The target was the type III secretion system (T3SS) SseB-like protein from Micrococcales, or possibly one domain of it.

Target sequence: MTFPSNDLEEMLRDANEDRLDIGTFLRALVRSTAWVPVSQGDNGEGPQIRTVRVESKPYVRVFTSEEQARAVLPEKNYINPVLGTVLRNLPSDWGLVINPNAELGFSVGSQTLRQILTEEGL

Starting binder sequence: MLSFEEVLAAAERARKAFGGNRLEFEYAFRRRDPEGIVRVKITFRDFEEKRNARLLAILYPDGRIEAEPLDNPAYRRLAEHLVAELEEAQRQ

Predicted complex (target, then binder):
């Protein structure tokens, strides 16, 4: 497994090691492509993005590379969108977990996520 | 050693006890294995203050928790609640 394997992952490492402002990383993240796990929709609907819930709060999981995604969730199907365009269309109370169970990761709540999207015109 | 999900759950309980939706936590984590957390830096944002997120606490691999010495009494109480929830989670 190679990490970092792309510019976004280098920024994630730098943010984790206090060499990069976390807001700067988040602004880059929402403008980047990322790997989002999907499930088969009900009744012939297309792919659906599901959450995990922690203390009743929903979070969407995303990954900074296919290698990270498959290392954690090898059996899932993924889409690889520009992340902010997908996040803008999700319920506004969903937070975000980046690289869950990976060596380096980050989690952000829904209000901060919405503020970042707004600031980036998304 | 707590999992990331256990840290998130403990921190969310502390945020709820502080009261309301004006605060959010952010987590920067590093792990050495798939089941554990090596170090988690927990920052918070208070949406009424219009500031960047500020450090609240760091959980270290040995279970030690270092709380930031904040000068606002309400934020000090938040940090105390967070430490208590993390310590309780470690005892589970």
């Amino acid at each position: 497994m190679t990490f970092p394997s792309n510019d976004l992952e280098e920024m994630l490492r730098d943010a984790n090691e206090d060499r990069l402002d976390i807001g700067t990383f988040l602004r880059a993240l929402v403008r980047s492509t990322a790997w989002v796990p999907v499930s088969q929709g009900d009744n012939g609907e297309g792919p659906q993005i599901r959450t995990v819930r922690v203390e009743s709060k929903p979070y969407v999981r995303v990954f900074t590379s296919e290698e990270q995604a498959r290392a954690v969730l090898p059996e899932k199907n993924y889409i690889n969108p520009v992340l902010g365009t997908v996040l803008r269309n999700l319920p506004s109370d969903w937070g975000l977990v980046i690289n869950p169970n990976a060596e380096l990761g980050f989690s952000v709540g829904s209000q901060t996520l919405r503020q970042i999207l707004t600031e980036e015109g998304l | 050693m707590l999992s990331f999900e256990e840290v998130l759950a403990a921190a969310e309980r502390a945020r709820k006890a502080f009261g309301g939706n004006r605060l959010e936590f952010e987590y920067a984590f590093r792990r050495r294995d798939p089941e554990g957390i090596v170090r988690v830096k927990i920052t918070f944002r208070d949406f009424e203050e219009k500031r960047n997120a500020r450090l609240l606490a760091i959980l270290y691999p040995d279970g030690r928790i270092e709380a930031e010495p904040l000068d606002n009494p309400a934020y000090r109480r938040l940090a105390e609640h967070l430490v208590a929830e993390l310590e309780e989670a470690q005892r589970q």

All structures and binding effects here are model predictions, and experiments might show otherwise.

Against the target, K16G with Y27F made for a better predicted binder. K16, in the binder's first helix, gave up a salt bridge and a backbone hydrogen bond to target E55. Position 27, in the first strand, kept its backbone pairing and side-chain contact with target S107. Binder F4 gained target G105 and F106 as binder F29 lost them. These contacts did not explain the gain, but the candidate became the running best.

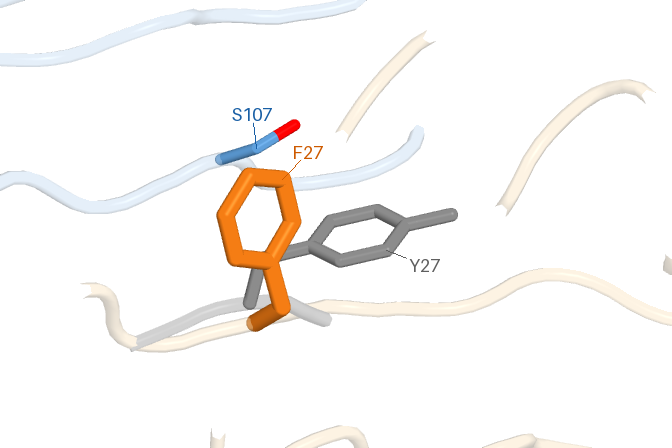
Y27F beside target S107, with the old side chain gray, the new one orange and target residues blue. Throughout, dashed lines are the polar contacts of just the one model drawn; the discussion ignores those that don't recur across predictions.

The pair F27Y and A84R was predicted to underperform the running best. The restored tyrosine met target S107 as phenylalanine had, and position 84, in the second helix, stayed clear of the target. Target G105 and F106 passed back from binder F4 to F29. That exchange may have mattered, though neither mutation could be singled out.

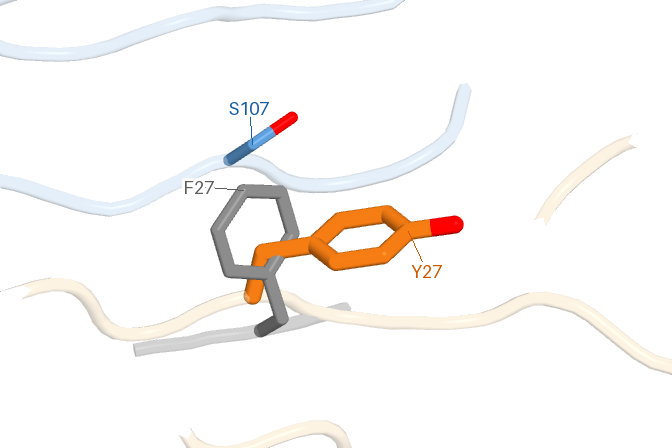
F27Y beside target S107.

A9V with R45D seemed to help predicted binding greatly. In the first helix, valine rested against target V54 and E55, which alanine had only grazed. In the second strand, aspartate gave up the arginine's hydrogen bond to target Q115. The binder settled into a different position, where its E26 paired with the backbone of target G109 and its F27 reached target I22 and F106. Seating an aromatic ring among these nonpolar side chains plausibly contributed. Both mutations entered the running best.

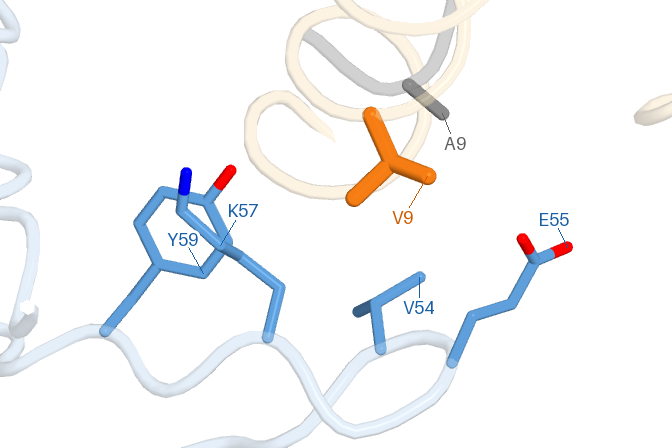
A9V with target V54, E55, K57 and Y59.

Introduced into the binder, V9L and F27I left the predicted affinity about the same. Leucine still lay against target V54 and E55, and isoleucine took over the ring's contacts with target I22, F106 and V108. Both sites appeared to accept other hydrophobic shapes, although offsetting effects were possible. The running best was retained.

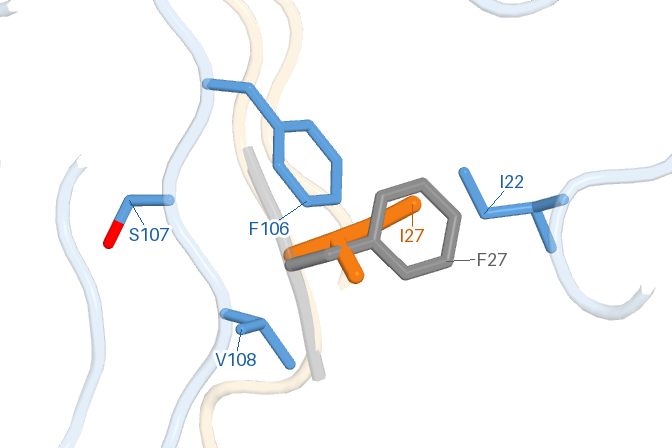
F27I with target I22, F106, S107 and V108.

Per the model, F4N with L8I probably impaired recognition severely. In the first helix, F4 had covered target V97, P100, G105, F106 and S107, with L8 also touching S107. The candidate could not be placed reliably on the target. A small polar amide would be a poor substitute for a ring on this largely nonpolar patch, though the branching of isoleucine may also have hurt.

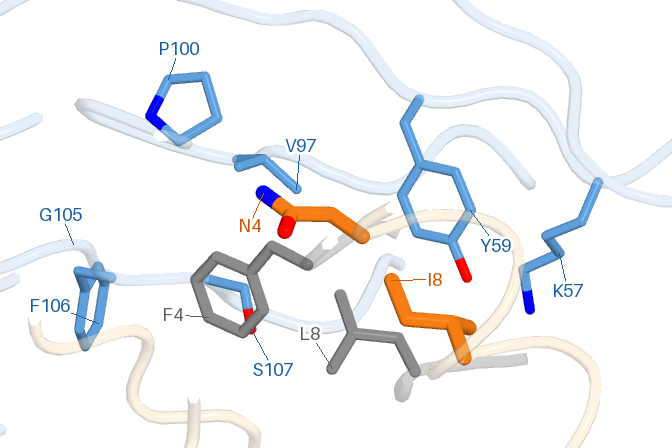
F4N and L8I, overlaid on the earlier design's pose, with target K57, Y59, V97, P100 and G105 to S107.

Introducing E12I and R13Y brought a steep decline in predicted binding. Binder E12 had lightly brushed target K57, while R13 formed a salt bridge with target E55. Both replacements lay against E55, but neither could balance its charge. This charged edge of the target probably suited charged partners better than hydrophobic bulk.

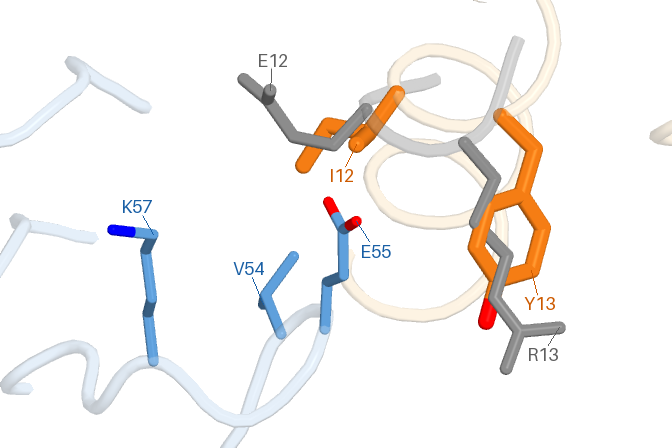
E12I and R13Y with target V54, E55 and K57.

F29R with R30Q made for a far worse predicted binder. The F29 ring, in the first strand, had nestled among target L12, A15, N16, I22 and F106. Arginine gained a salt bridge to target D18 and a hydrogen bond to the backbone of A15, but lost L12 and I22. Binder K41 and R54 also lost their links to target N16 and D18. Since Q30 preserved the hydrogen bonds to target A102 and G105, the likelier cause was the exchange of nonpolar contact for charge at position 29.

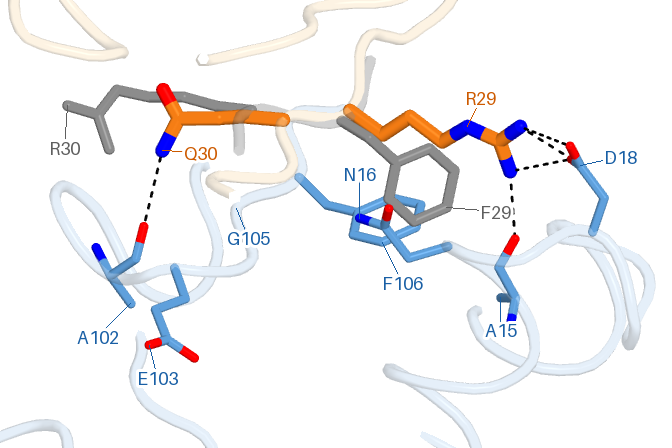
F29R and R30Q with target A15, N16, D18, A102, E103, G105 and F106.

Set against the running best, E12M with R32I fell far short in the prediction, and no dependable binding arrangement emerged. E12 had sat near target K57, and R32, in the first strand, had paired with the backbone of target E103. Isoleucine can in principle make the same backbone bonds, so the contacts offered little explanation. Removing charges near charged target residues was one possible cause.

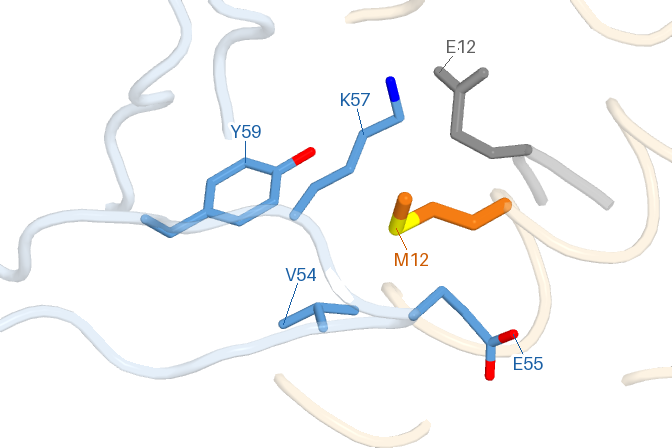
E12M with target V54, E55, K57 and Y59.

L8T with F29L seemed to hurt predicted binding. Threonine replaced the leucine's contact with target S107 by a hydrogen bond and also touched target Y59. Leucine at position 29 held on to target N16, I22 and F106 but no longer reached L12 or A15. Hydrophobicity alone may have been insufficient in a site that the broader ring filled more completely.

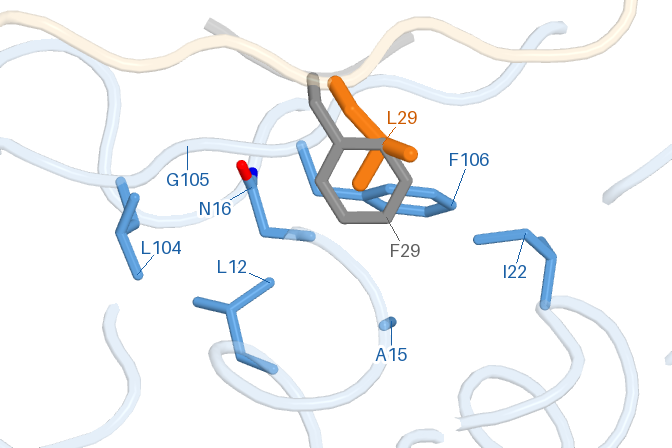
F29L with target L12, A15, N16, I22 and L104 to F106.

With E26I and F29Y introduced, the expected affinity was compromised. I26 touched target I22 and T112, but the backbone pairing of E26 with target G109 was gone. Y29 left the phenylalanine's site, lying against target E103 and making backbone hydrogen bonds with N16 and G105. The binder moved, and its F27 lost target I22, F106 and V108. Either mutation could have unseated the strand and its rings.

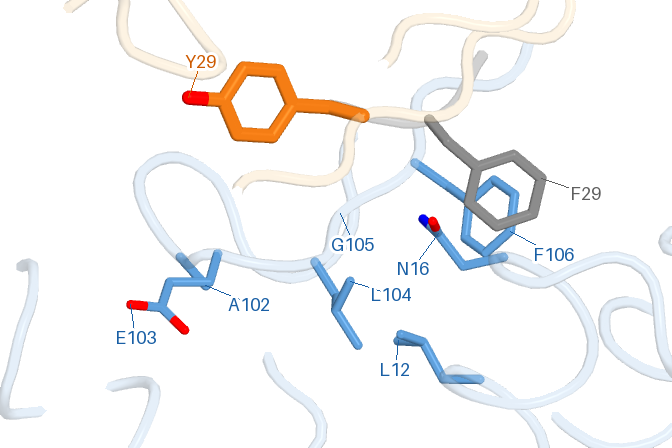
F29Y with target L12, N16 and A102 to F106.

According to the model, F4V with R54Y probably weakened recognition sharply. Of the patch that F4 had covered, valine reached only target G105. Tyrosine, in the third strand, lost the salt bridge from R54 to target D18, and the binder changed position. Valine was presumably too short to replace the ring, although the lost charge pair could have shared the blame.

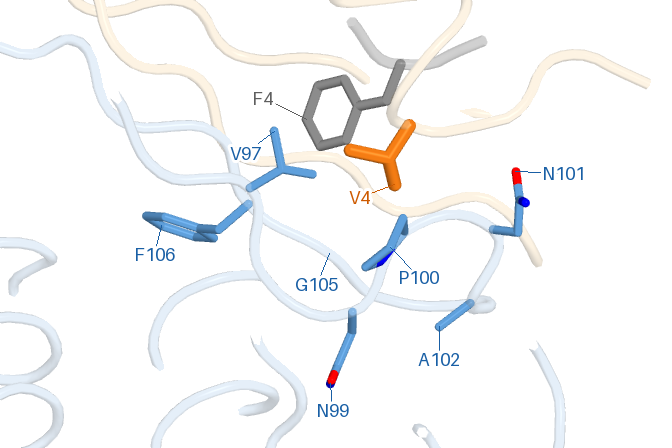
F4V with target V97, N99 to A102, G105 and F106.

Introducing V9A and F27Y yielded an improvement in predicted binding. Alanine maintained contact with target V54 and E55, and tyrosine with target I22, F106 and V108. Binder F25 gained target Y59, S107, V108 and G109 or part of that surface, but similar contacts had appeared in unsuccessful candidates, so the cause was unclear. F27Y had been part of a loss in the earlier binding position, a reminder that a mutation is judged together with its partner and surroundings. This candidate became the running best.

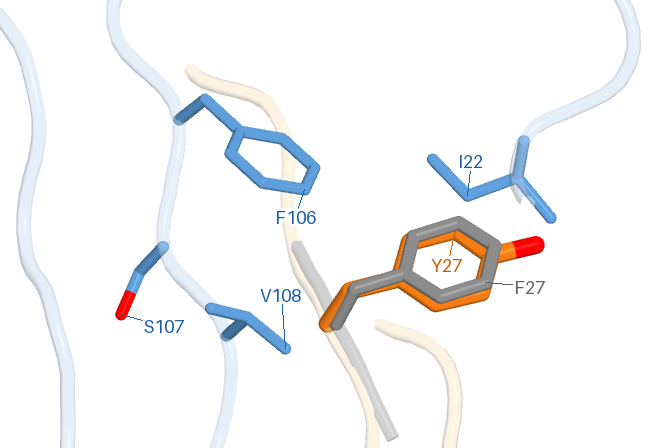
F27Y with target I22, F106, S107 and V108.

Against the target, K41E with F47D made for a much poorer predicted binder. K41, in the second strand, had donated a hydrogen bond to the backbone of target N16, which glutamate could not do. The loop residue F47 had only skimmed target Q111, and aspartate made no lasting contact. The binder was displaced, its E26 losing target T112 and its Y27 losing V108. Added negative charge may also have been unwelcome near target E17 and D18.

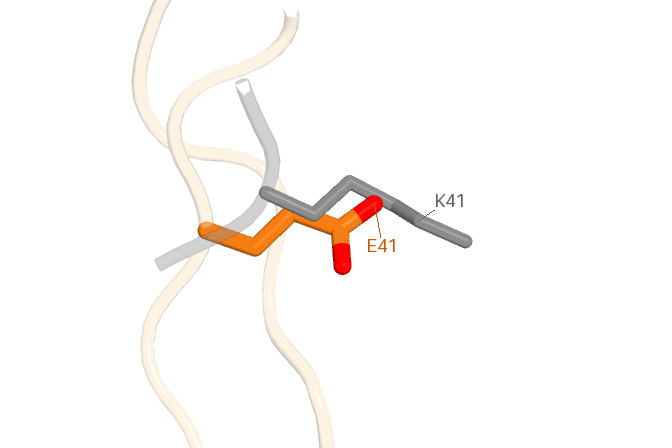
K41E, with the old binder overlaid on the new pose and no target residue near enough to draw.

The combination of L8M and F29Y was predicted to underperform the running best by a wide margin. Methionine kept target V54 and S107 and added Y59 and V97, while binder A9 lost V54. Tyrosine retained target N16 and F106 but lost L12, A15 and I22. As in the previous Y29 candidate, the hydroxyl seemed to fit poorly in the phenylalanine's site, and the wider reach of M8 brought no rescue.

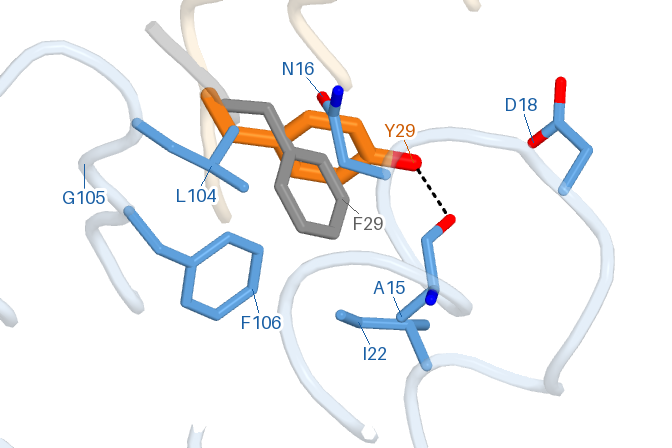
F29Y with target A15, N16, D18, I22 and L104 to F106.

F4L with F29R appeared to damage predicted binding badly, leaving no credible placement for the binder. The mutations removed both the ring over target V97 and P100 and the ring beside target L12 and I22. The result agreed with an anchoring role for these phenylalanines without separating their contributions.

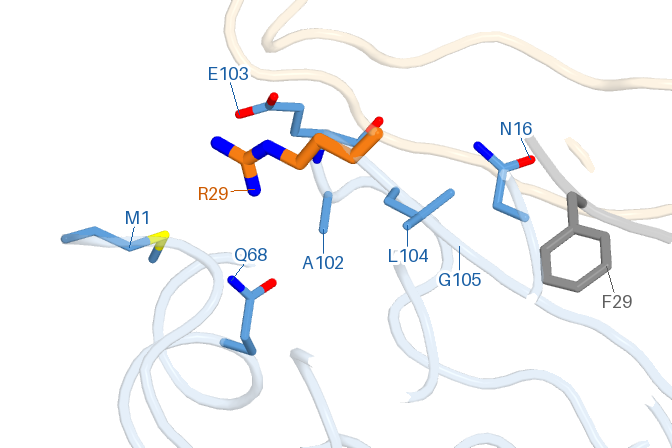
F29R, overlaid on the earlier design's pose, with target M1, N16, Q68 and A102 to G105.

Introduced together, F4L and R30K greatly compromised the computed affinity, and again the binder could not be reliably positioned. R30 had hydrogen-bonded to the backbones of target A102 and G105. Lysine conserved its charge, and glutamine had earlier kept both bonds, so suspicion fell mainly on leucine failing to cover the F4 patch.

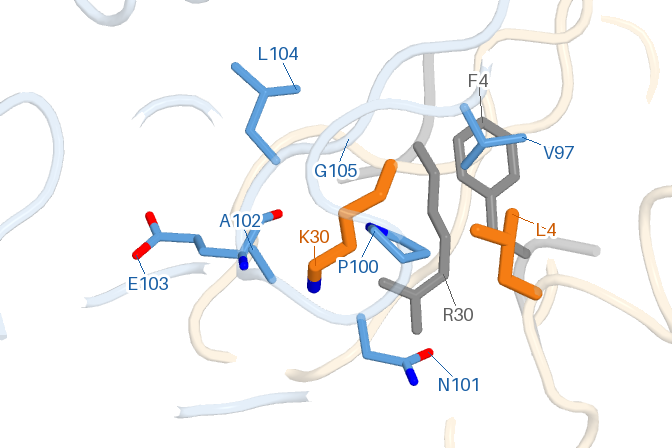
F4L and R30K, overlaid on the earlier design's pose, with target V97 and P100 to G105.

The best design overall was the candidate made with V9A and F27Y: MLSFEEVLAAAERARGAFGGNRLEFEYAFRRRDPEGIVRVKITFDDFEEKRNARLLAILYPDGRIEAEPLDNPAYRRLAEHLVAELEEAQRQ

It had a confidently modelled interface and was predicted to bind far better than the start. Because positions 9 and 27 had reverted, only K16G and R45D remained. Neither new residue held a persistent target contact, so their joint benefit was probably indirect. The binder's first strand had slid by one residue, with A28, R30 and R32 now pairing with target S107, G105 and E103 in place of Y27, F29 and R31.

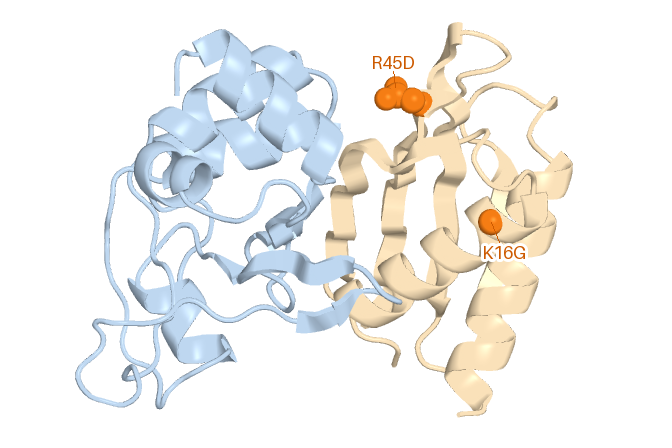
The final complex, with the target pale blue, the binder pale orange and side chains that differ from the start as orange spheres.

Overall, the predictions favored a binder strand paired along target E103 to G109 through the backbones of positions 26, 28, 30 and 32. They favored phenylalanine at binder position 4, over target V97 and P100, and at 29, between target L12, I22 and F106. Position 27 suited a large, mostly nonpolar side chain, with tyrosine in the best design, while position 9 accepted alanine, valine or leucine. Leucine at 8 was never bettered. Around this core, the preferred binder had E12 and R13 opposite target K57 and E55, and K41 donating to the backbone of target N16.

The predictions argued against smaller or more polar residues at 4 and 29, even tyrosine at 29, against hydrophobic replacements at 12 and 13, and against acids at 41 and 47. Since mutations always came in pairs, these preferences remained inferences, firmest for the repeatedly varied F4 and F29.